Shaping a nanobody against a Vagococcus thioesterase

The target is a thioesterase family protein from Vagococcus, possibly one domain of it: MTYLEKDYLVEPQFSAQAMGSGELAVLATPAIVAFAENTCQKIAQEFLTSQETTVGVFLDVKHLRASAIGGYVKVKARLIERTDTILTYDFEVFENETCLAKGTHRRAIVEIERFMSKLIE

The starting nanobody, numbered sequentially like the target, is: QVQLQESGGGLVQAGGSLRLSCAASGRTSSLYIMGWFRKAPGKEREFVAAIFIFFDDIYYADSVKGRFAFSRDNAKNTVYLQMNSLKPEDTAVYYCVAISVPSGMLLGSKRNIYWGQGTQVTVSS

The predicted pose of the binder on its target:
Amino acid sequence: MTYLEKDYLVEPQFSAQAMGSGELAVLATPAIVAFAENTCQKIAQEFLTSQETTVGVFLDVKHLRASAIGGYVKVKARLIERTDTILTYDFEVFENETCLAKGTHRRAIVEIERFMSKLIE
Amino acid sequence: QVQLQESGGGLVQAGGSLRLSCAASGRTSSLYIMGWFRKAPGKEREFVAAIFIFFDDIYYADSVKGRFAFSRDNAKNTVYLQMNSLKPEDTAVYYCVAISVPSGMLLGSKRNIYWGQGTQVTVSS
């Protein structure tokens, strides 16, 4: 499976004000990035062994429109390229029919145990 | 600062069960990961299980998958490790770990890593 749509409730903790990325209580760019990553990561699972996961190594986003807290947004993501070690996606983020953001994301395939062990060194 | 308090270790026969608990206190709102590592005599410390708190994604080491169950009590800042079908190879000191790491700064910052004191799990045959 190379395509996924996921809905996200825009809770108050995802505002620019709450996340420290701006002063207004509007959906934060970093929150959009987090939603996009989460959707892309779910696609990557079908190409992995039980010993593997992915970690984000690149993300490019254009945040085209502001949006409010309290509603839902939808991420639409697609795997567009795969190597032995890198997965590349494109994604769009919508509020209803309106595109809020779009971009490209890359994730590296890692062995979970080795990665977690290096993280705590 | 974050302080971690483990409990629930002990001696158990092979095939038995134990439940470990880890309660976090202090400045817990910045935690990104909570989890468990273990250290057995003559072996390097190894990953057991962790939760990424933002979306509640849980990961297990392959050696414990299907036998161990990780859970979190959202209200109490407490994580649990239910260990079933225990084997002598699971004998180790189990450490709770908590990590406060911003996205994009996963390497090099050990001062954001908090460890519990460890709890001994001994599985006899």
């Amino acid at each position: 499976m190379t395509y996924l749509e996921k809905d996200y409730l825009v809770e108050p903790q995802f505002s620019a004000q709450a996340m420290g990325s701006g002063e207004l209580a509007v959906l934060a760019t970093p929150a959009i990035v987090a939603f996009a990553e989460n959707t892309c990561q779910k696609i990557a699972q079908e190409f992995l062994t039980s010993q593997e996961t992915t970690v984000g190594v690149f993300l490019d986003v254009k945040h085209l429109r502001a949006s409010a807290i309290g509603g839902y947004v939808k991420v639409k993501a697609r795997l567009i390229e795969r190597t032995d070690t890198i997965l590349t996606y494109d994604f769009e983020v919508f509020e209803n029919e309106t595109c809020l953001a779009k971009g490209t994301h890359r994730r590296a395939i890692v062995e979970i145990e080795r990665f977690m062990s290096k993280l705590i060194e | 600062q974050v302080q971690l308090q483990e409990s629930g270790g002990g001696l158990v026969q092979a095939g038995g069960s134990l439940r470990l608990s880890c309660a976090a206190s202090g400045r817990t709102s910045s935690l990104y990961i909570m989890g468990w590592f273990r250290k057995a005599p003559g072996k390097e410390r190894e990953f057991v299980a962790a939760i990424f708190i933002f979306f509640d994604d849980i990961y297990y080491a392959d050696s414990v998958k299907g036998r161990f169950a990780f859970s979190r009590d959202n209200a109490k800042n407490t994580v649990y490790l239910q260990m079933n079908s225990l084997k002598p190879e699971d004998t180790a000191v189990y450490y709770c770990v908590a990590i406060s790491v911003p996205s994009g700064m996963l390497l090099g910052s050990k001062r954001n890593i908090y460890w519990g004191q460890g709890t001994q799990v001994t599985v006899s045959s």

All structures and effects on binding here are computed predictions, not measurements.

The first variant is Tyr59Ile/Ser100Arg/Asn112Lys, in CDR2 and CDR3. The old residues have no assignable partners, because the starting nanobody cannot be placed reliably on the target. Predicted binding is stronger, and this becomes the working design. Ile59 rests against the target's Met116, while Arg100 and Lys112 make no lasting contact. That hydrophobic pairing may help, though the three mutations share the credit.

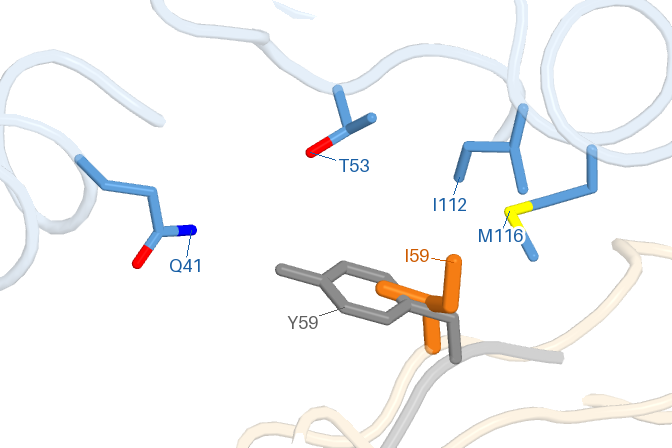
Tyr59Ile near target Ile112 and Met116, with the old side chain gray, the new one orange and target residues blue. Only one of the repeated predictions is pictured each time, with dashes for its possible hydrogen bonds; some don't hold up in repeat predictions, and the text doesn't count them.

Next comes Phe55Leu/Ile99Met/Leu107Gln. In CDR2, Phe55 sits against the target's Tyr8, Ala34, Phe35 and Asn38; in CDR3, Ile99 meets target Leu119 and Leu107 meets target Phe115. The modelled interaction gets weaker, and the mutations are dropped. The nanobody no longer has a dependable placement, perhaps because three hydrophobic contacts are disturbed together.

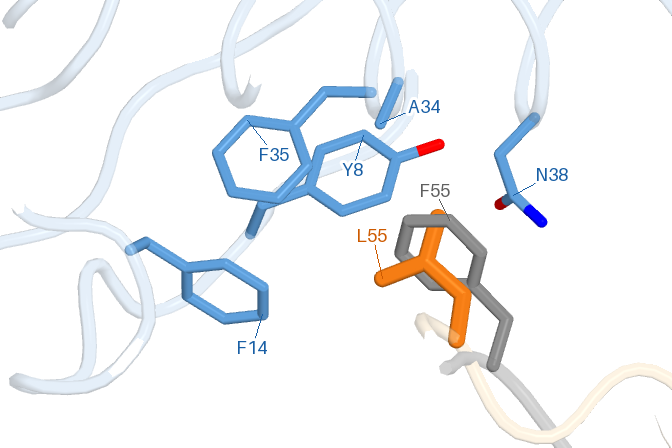
Phe55Leu with target Tyr8, Phe14, Ala34, Phe35 and Asn38.

Phe54Met/Arg111Lys/Ile113Val changes a CDR2 phenylalanine with no regular partner, a CDR3 arginine that lies on target Leu119 and hydrogen-bonds to the backbone there and at Lys118, and a CDR3 isoleucine touching target Ile120. Predicted binding is much stronger, and all three mutations are kept. Lys111 and Val113 retain the packing of their predecessors, while Met54 reaches the target's Phe14. A flexible methionine may fit where a rigid ring could not, although its effect is not isolated.

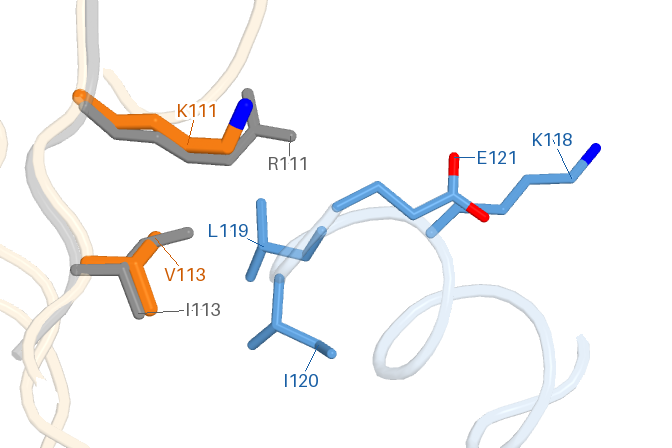
Arg111Lys and Ile113Val beside target residues Lys118 to Glu121.

In Thr28Ile/Ser30Ile/Leu107Ile/Ser109Gly, split between CDR1 and CDR3, only Leu107 starts with a steady partner, the target's Phe115. Predicted binding is improved, making this the working design. Ile30 settles on target Gln13 and Phe14, Ile107 spans target Val55 and Phe115, and the binder's Ile99 adds target Ile120. Ile28 and Gly109 form no stable contacts, so the likeliest explanation is wider hydrophobic coverage from positions 30 and 107.

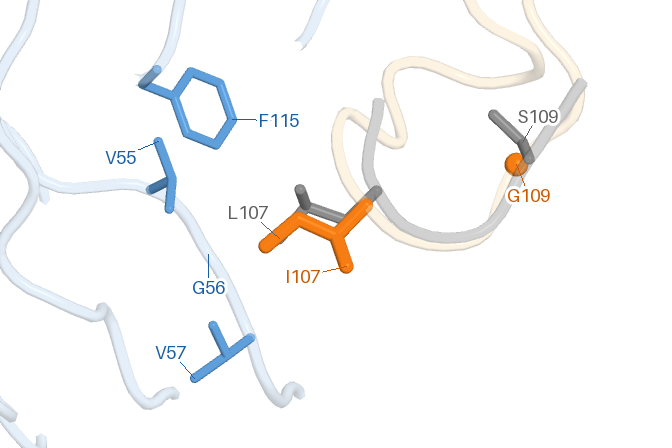
Leu107Ile and Ser109Gly with target Val55, Gly56, Val57 and Phe115.

Ile30Leu/Phe55Leu puts leucine at both the CDR1 contact with target Gln13 and Phe14 and the CDR2 contact around target Phe35. The variant is expected to be a weaker binder and is set aside. Leu30 loses its partners, and Leu55 shifts to target Glu37, with a backbone hydrogen bond to Asn38. The binder's Asp57 gives up its hydrogen bond to target Asn38 and salt bridge with Lys42, bonding to Gln41 instead. CDR2 appears to slip without the ring.

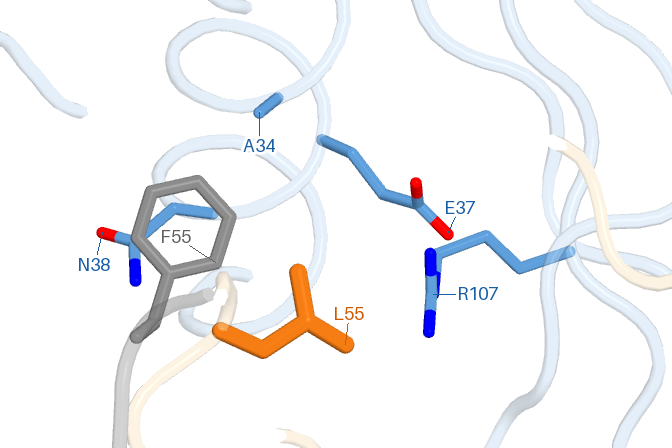
Phe55Leu near target Ala34, Glu37 and Asn38, with the old binder laid onto the new pose.

Ile33Phe/Met54Gln/Asp57Thr/Ile59Tyr alters a CDR1 residue that grazes target Leu119, along with three CDR2 contacts: Met54 on target Phe14 and Ala34, Asp57 on target Asn38 and Lys42, and Ile59 on target Met116. Predicted binding is sharply reduced, so the working design stands. No reliable complex emerges. Threonine cannot form the salt bridge and glutamine is more polar than methionine, but either of the two new rings could also be responsible.

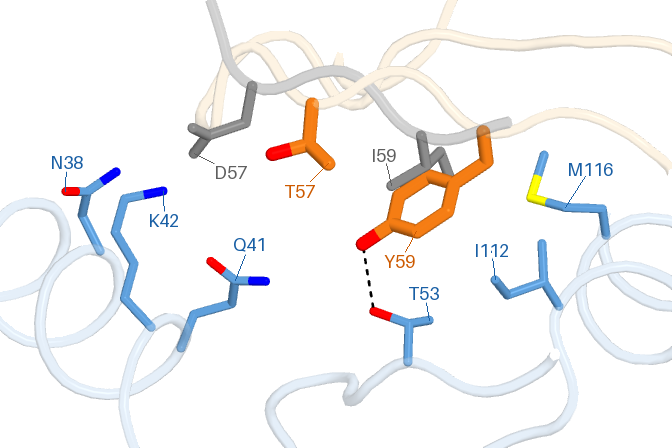
Ile59Tyr and Asp57Thr with target Asn38, Lys42, Ile112 and Met116.

Leu31Arg/Phe55Ile/Leu106Phe/Val113Ile replaces an unengaged CDR1 leucine, the ring beside target Phe35, and the CDR3 residues on target Phe115 and Ile120, respectively. The combination is predicted to be harmful and is discarded. Arg31 only brushes target Met19, and Ile113 stays on target Ile120. Ile55 keeps target Ala34 and a backbone hydrogen bond to Asn38, but trades Tyr8 and Phe35 for Glu37. Phe106 finds no steady partner, and both Ile30 and Met54 leave target Phe14. Lost aromatic partners probably account for the decline.

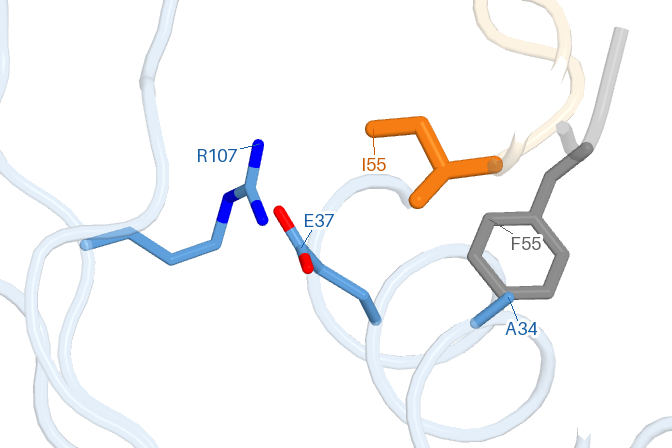
Phe55Ile near target Ala34 and Glu37, with the old binder laid onto the new pose.

Leu31Asn/Tyr32Asp changes two CDR1 residues, neither in regular contact with the target. The modelled interaction gets stronger, and the pair joins the working design. Asn31 and Asp32 make no steady contact either, and a hydrogen bond from the binder's Lys111 to the backbone of target Leu119 disappears. The contacts do not explain this gain, though polar side chains may suit an exposed part of the loop.

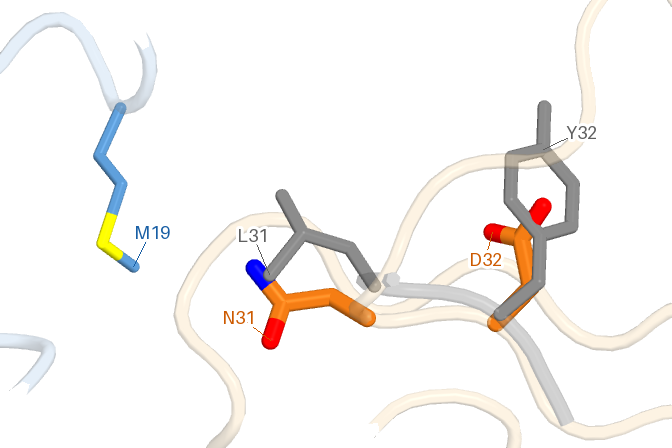
Leu31Asn and Tyr32Asp near target Met19.

Phe55Asp/Leu106Ile puts a charge where the ring meets target Tyr8, Ala34, Phe35 and Asn38, and reshapes the CDR3 contact with target Phe115. Predicted binding is far weaker, and neither mutation is kept. Ile106 holds target Phe115 and adds Leu119, but Asp55 manages only a hydrogen bond to target Asn38. Nearby, Ile30, Met54 and Asp57 each lose a contact. The aspartate is the likelier cause, since a small charged group poorly complements a largely nonpolar patch.

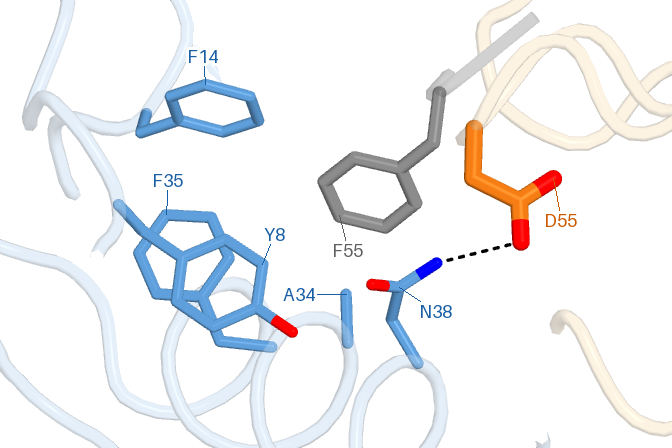
Phe55Asp with target Tyr8, Phe14, Ala34, Phe35 and Asn38.

Ala50Leu/Phe55Leu/Val97Phe enlarges a CDR2 residue just touching target Met116 and a CDR3 residue just touching target Ile120, while shrinking the ring beside target Phe35. Predicted binding is reduced, leaving the working design as it is. Leu55 stays in its patch this time, losing target Ala34 and gaining Phe14. Leu50 and Phe97 both press on target Met116, while the binder's Ile59 loses it. The added bulk may displace existing packing more than it extends it.

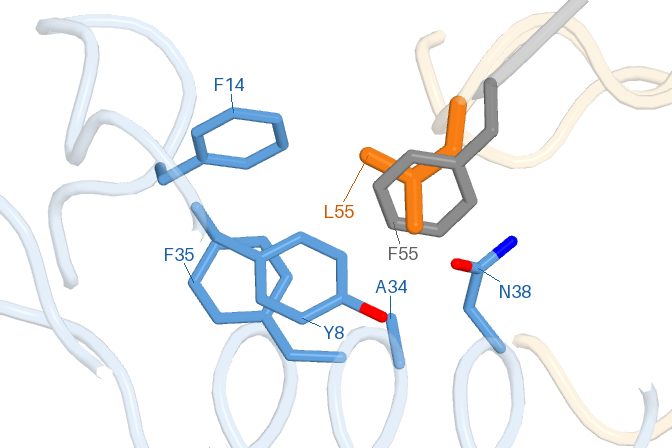
Phe55Leu against target Tyr8, Phe14, Phe35 and Asn38.

Ile30Val/Met54Ser/Phe55Val shortens three side chains: Ile30, now on target Gln13, Phe14 and Met19; Met54, on target Phe14 and Ala34; and the neighboring ring. The result is expected to be a much weaker binder and is not adopted. Val30 disengages, Ser54 only skims target Asn38, and Val55 moves to target Glu37 and Gln41, with backbone hydrogen bonds to Asn38 and Lys42. The binder's Asp57 loses both polar links. These shorter residues seem unable to cover the target's aromatic patch.

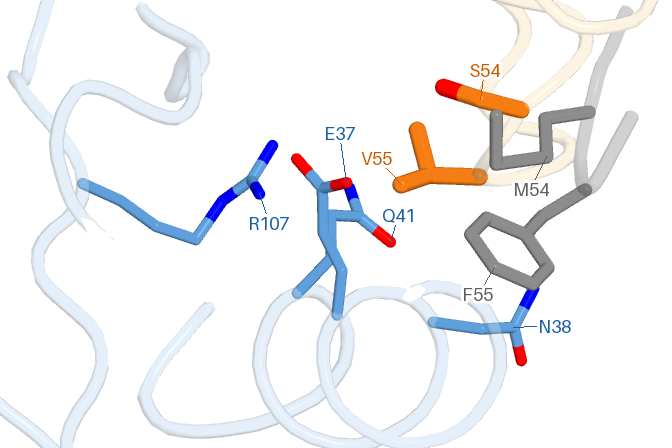
Phe55Val and Met54Ser near target Glu37, Asn38 and Gln41, with the old binder laid onto the new pose.

Ile33Leu/Phe55Pro/Asp57Asn changes the light CDR1 contact with target Leu119, the CDR2 ring, and the aspartate paired with target Asn38 and Lys42. The modelled interaction gets much weaker, and the variant is rejected. Leu33 reaches target Met116, but Pro55 has no stable partner and Asn57 only grazes target Asn38 and Gln41. The binder's Met54 takes over target Tyr8, Phe35 and Asn38, which apparently cannot make up for the missing ring and charge.

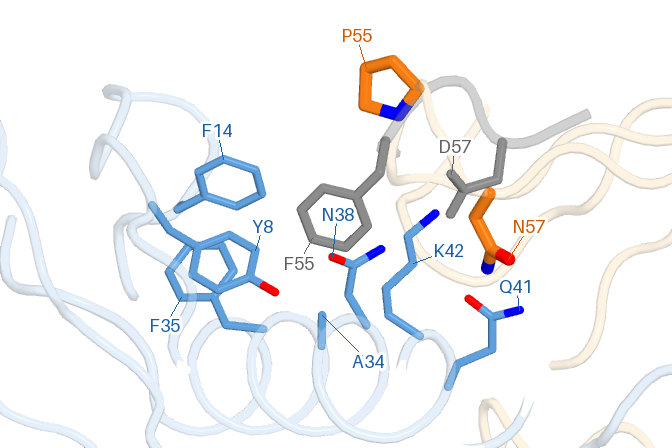
Phe55Pro and Asp57Asn with target Tyr8, Phe35, Asn38, Gln41 and Lys42.

Ile30Met/Phe55Leu/Leu106Phe makes hydrophobic swaps in all three CDRs, at residues touching target Phe14, Phe35 and Phe115, respectively. Predicted binding is weaker, so nothing carries forward. Met30 keeps all three of isoleucine's partners, and Leu55 exchanges target Tyr8 for Phe14. Phe106 again fails to hold target Phe115, and the binder's Ile107 loses target Val55. A ring at 106 may be too bulky, although Leu55 could contribute too.

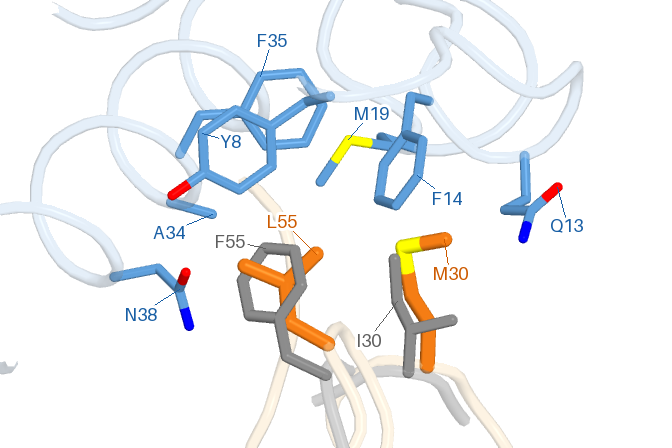
Phe55Leu and Ile30Met with target Tyr8, Gln13, Phe14, Met19 and Phe35.

Met54Thr/Phe55Leu/Ile107Val trims the CDR2 pair covering target Tyr8, Phe14, Ala34, Phe35 and Asn38, plus the CDR3 residue bridging target Val55 and Phe115. These mutations are predicted to be very harmful together and are dropped. Thr54 scarcely reaches its partners, and Leu55 gains target Phe14 but misses Tyr8 and Ala34. Val107 disengages, and the binder's Leu106 also leaves target Phe115. Thinner packing in two loops at once plausibly explains the size of the loss.

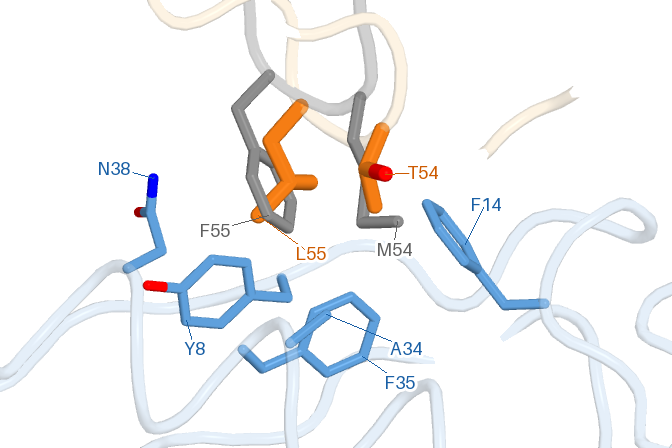
Phe55Leu and Met54Thr with target Tyr8, Phe14, Ala34, Phe35 and Asn38.

Ile33Val/Ile99Val removes one carbon each from the CDR1 residue grazing target Leu119 and the CDR3 residue resting on target Leu119 and Ile120. The modelled interaction gets weaker, and both isoleucines stay. Val33 lightly touches target Met116, while Val99 keeps only target Leu119. The binder's Val97 picks up target Ile120, but the longer side chain at 99 probably fills this space better.

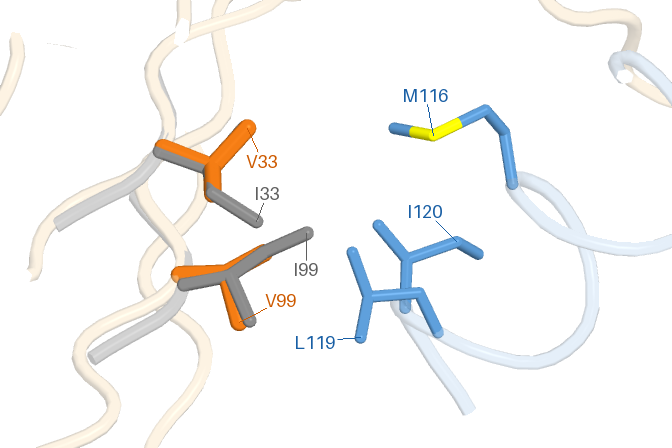
Ile99Val and Ile33Val with target Met116, Leu119 and Ile120.

Phe55Arg/Asp57Thr/Ile59Gln/Leu106Pro replaces the ring beside target Phe35, the salt bridge to target Lys42, and the hydrophobic contacts with target Met116 and Phe115. Predicted binding is greatly reduced, and the working design is retained. The nanobody cannot be positioned with any certainty. Losing so much packing, while bringing a positive charge toward target Lys42, could explain this, but no single mutation can be blamed.

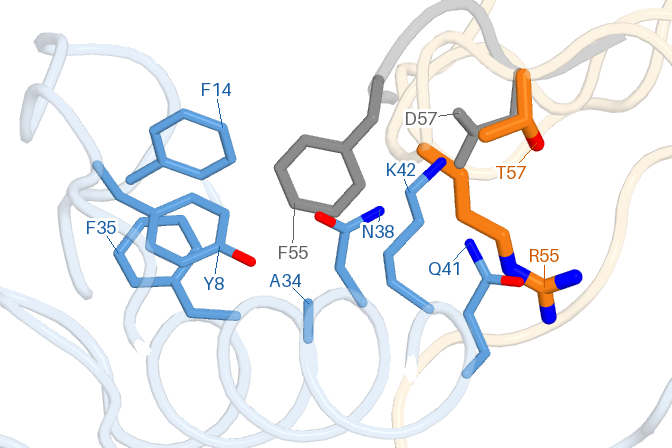
Phe55Arg and Asp57Thr near target Phe35, Asn38 and Lys42, with the variant laid onto the earlier design's pose.

The best design overall is the one completed by Leu31Asn/Tyr32Asp, which also carries Thr28Ile, Ser30Ile, Phe54Met, Tyr59Ile, Ser100Arg, Leu107Ile, Ser109Gly, Arg111Lys, Asn112Lys and Ile113Val. Its interface is modelled with confidence, and its predicted binding is far stronger than at the start.

Its sequence is: QVQLQESGGGLVQAGGSLRLSCAASGRISINDIMGWFRKAPGKEREFVAAIFIMFDDIIYADSVKGRFAFSRDNAKNTVYLQMNSLKPEDTAVYYCVAIRVPSGMLIGGKKKVYWGQGTQVTVSS

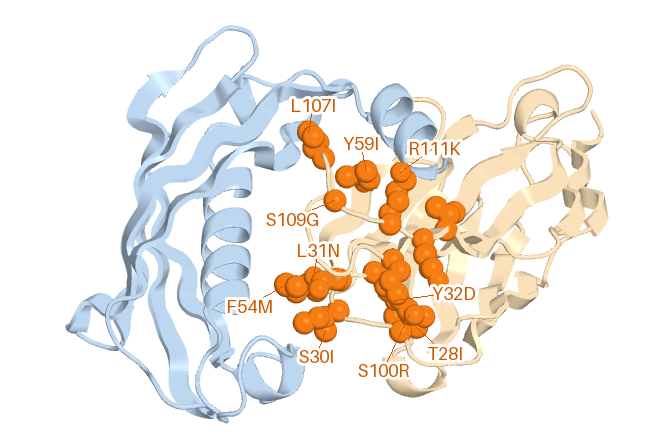
The final complex, with the target pale blue, the binder pale orange and side chains that differ from the start as orange spheres.

The predictions favor a binder that covers two largely hydrophobic areas. At the first, around target Tyr8, Phe14, Ala34 and Phe35, they favor an aromatic ring at binder position 55, a long nonpolar methionine at 54 and isoleucine at 30. Every variant replacing Phe55 has weaker predicted binding, though none changes it alone. Alongside, the binder's Asp57 supplies a negative charge for target Lys42 and a hydrogen bond to Asn38.

The second area is the target helix bearing Phe115, Met116, Leu119 and Ile120. Here the predictions favor aliphatic side chains: the binder's Ile59, Ile99, Leu106, Ile107 and Val113. Framework residues Phe37, Phe47 and Trp115 add aromatic packing, while the binder's Asp62 and Lys65 hydrogen-bond to target Ser50.

The predictions argue against short or polar residues at binder positions 54 and 55, removing the charge at 57, trimming 30, 99 or 107 to valine, a ring at 106, and extra bulk around target Met116. Because these mutations all come in combinations, each warning is an inference.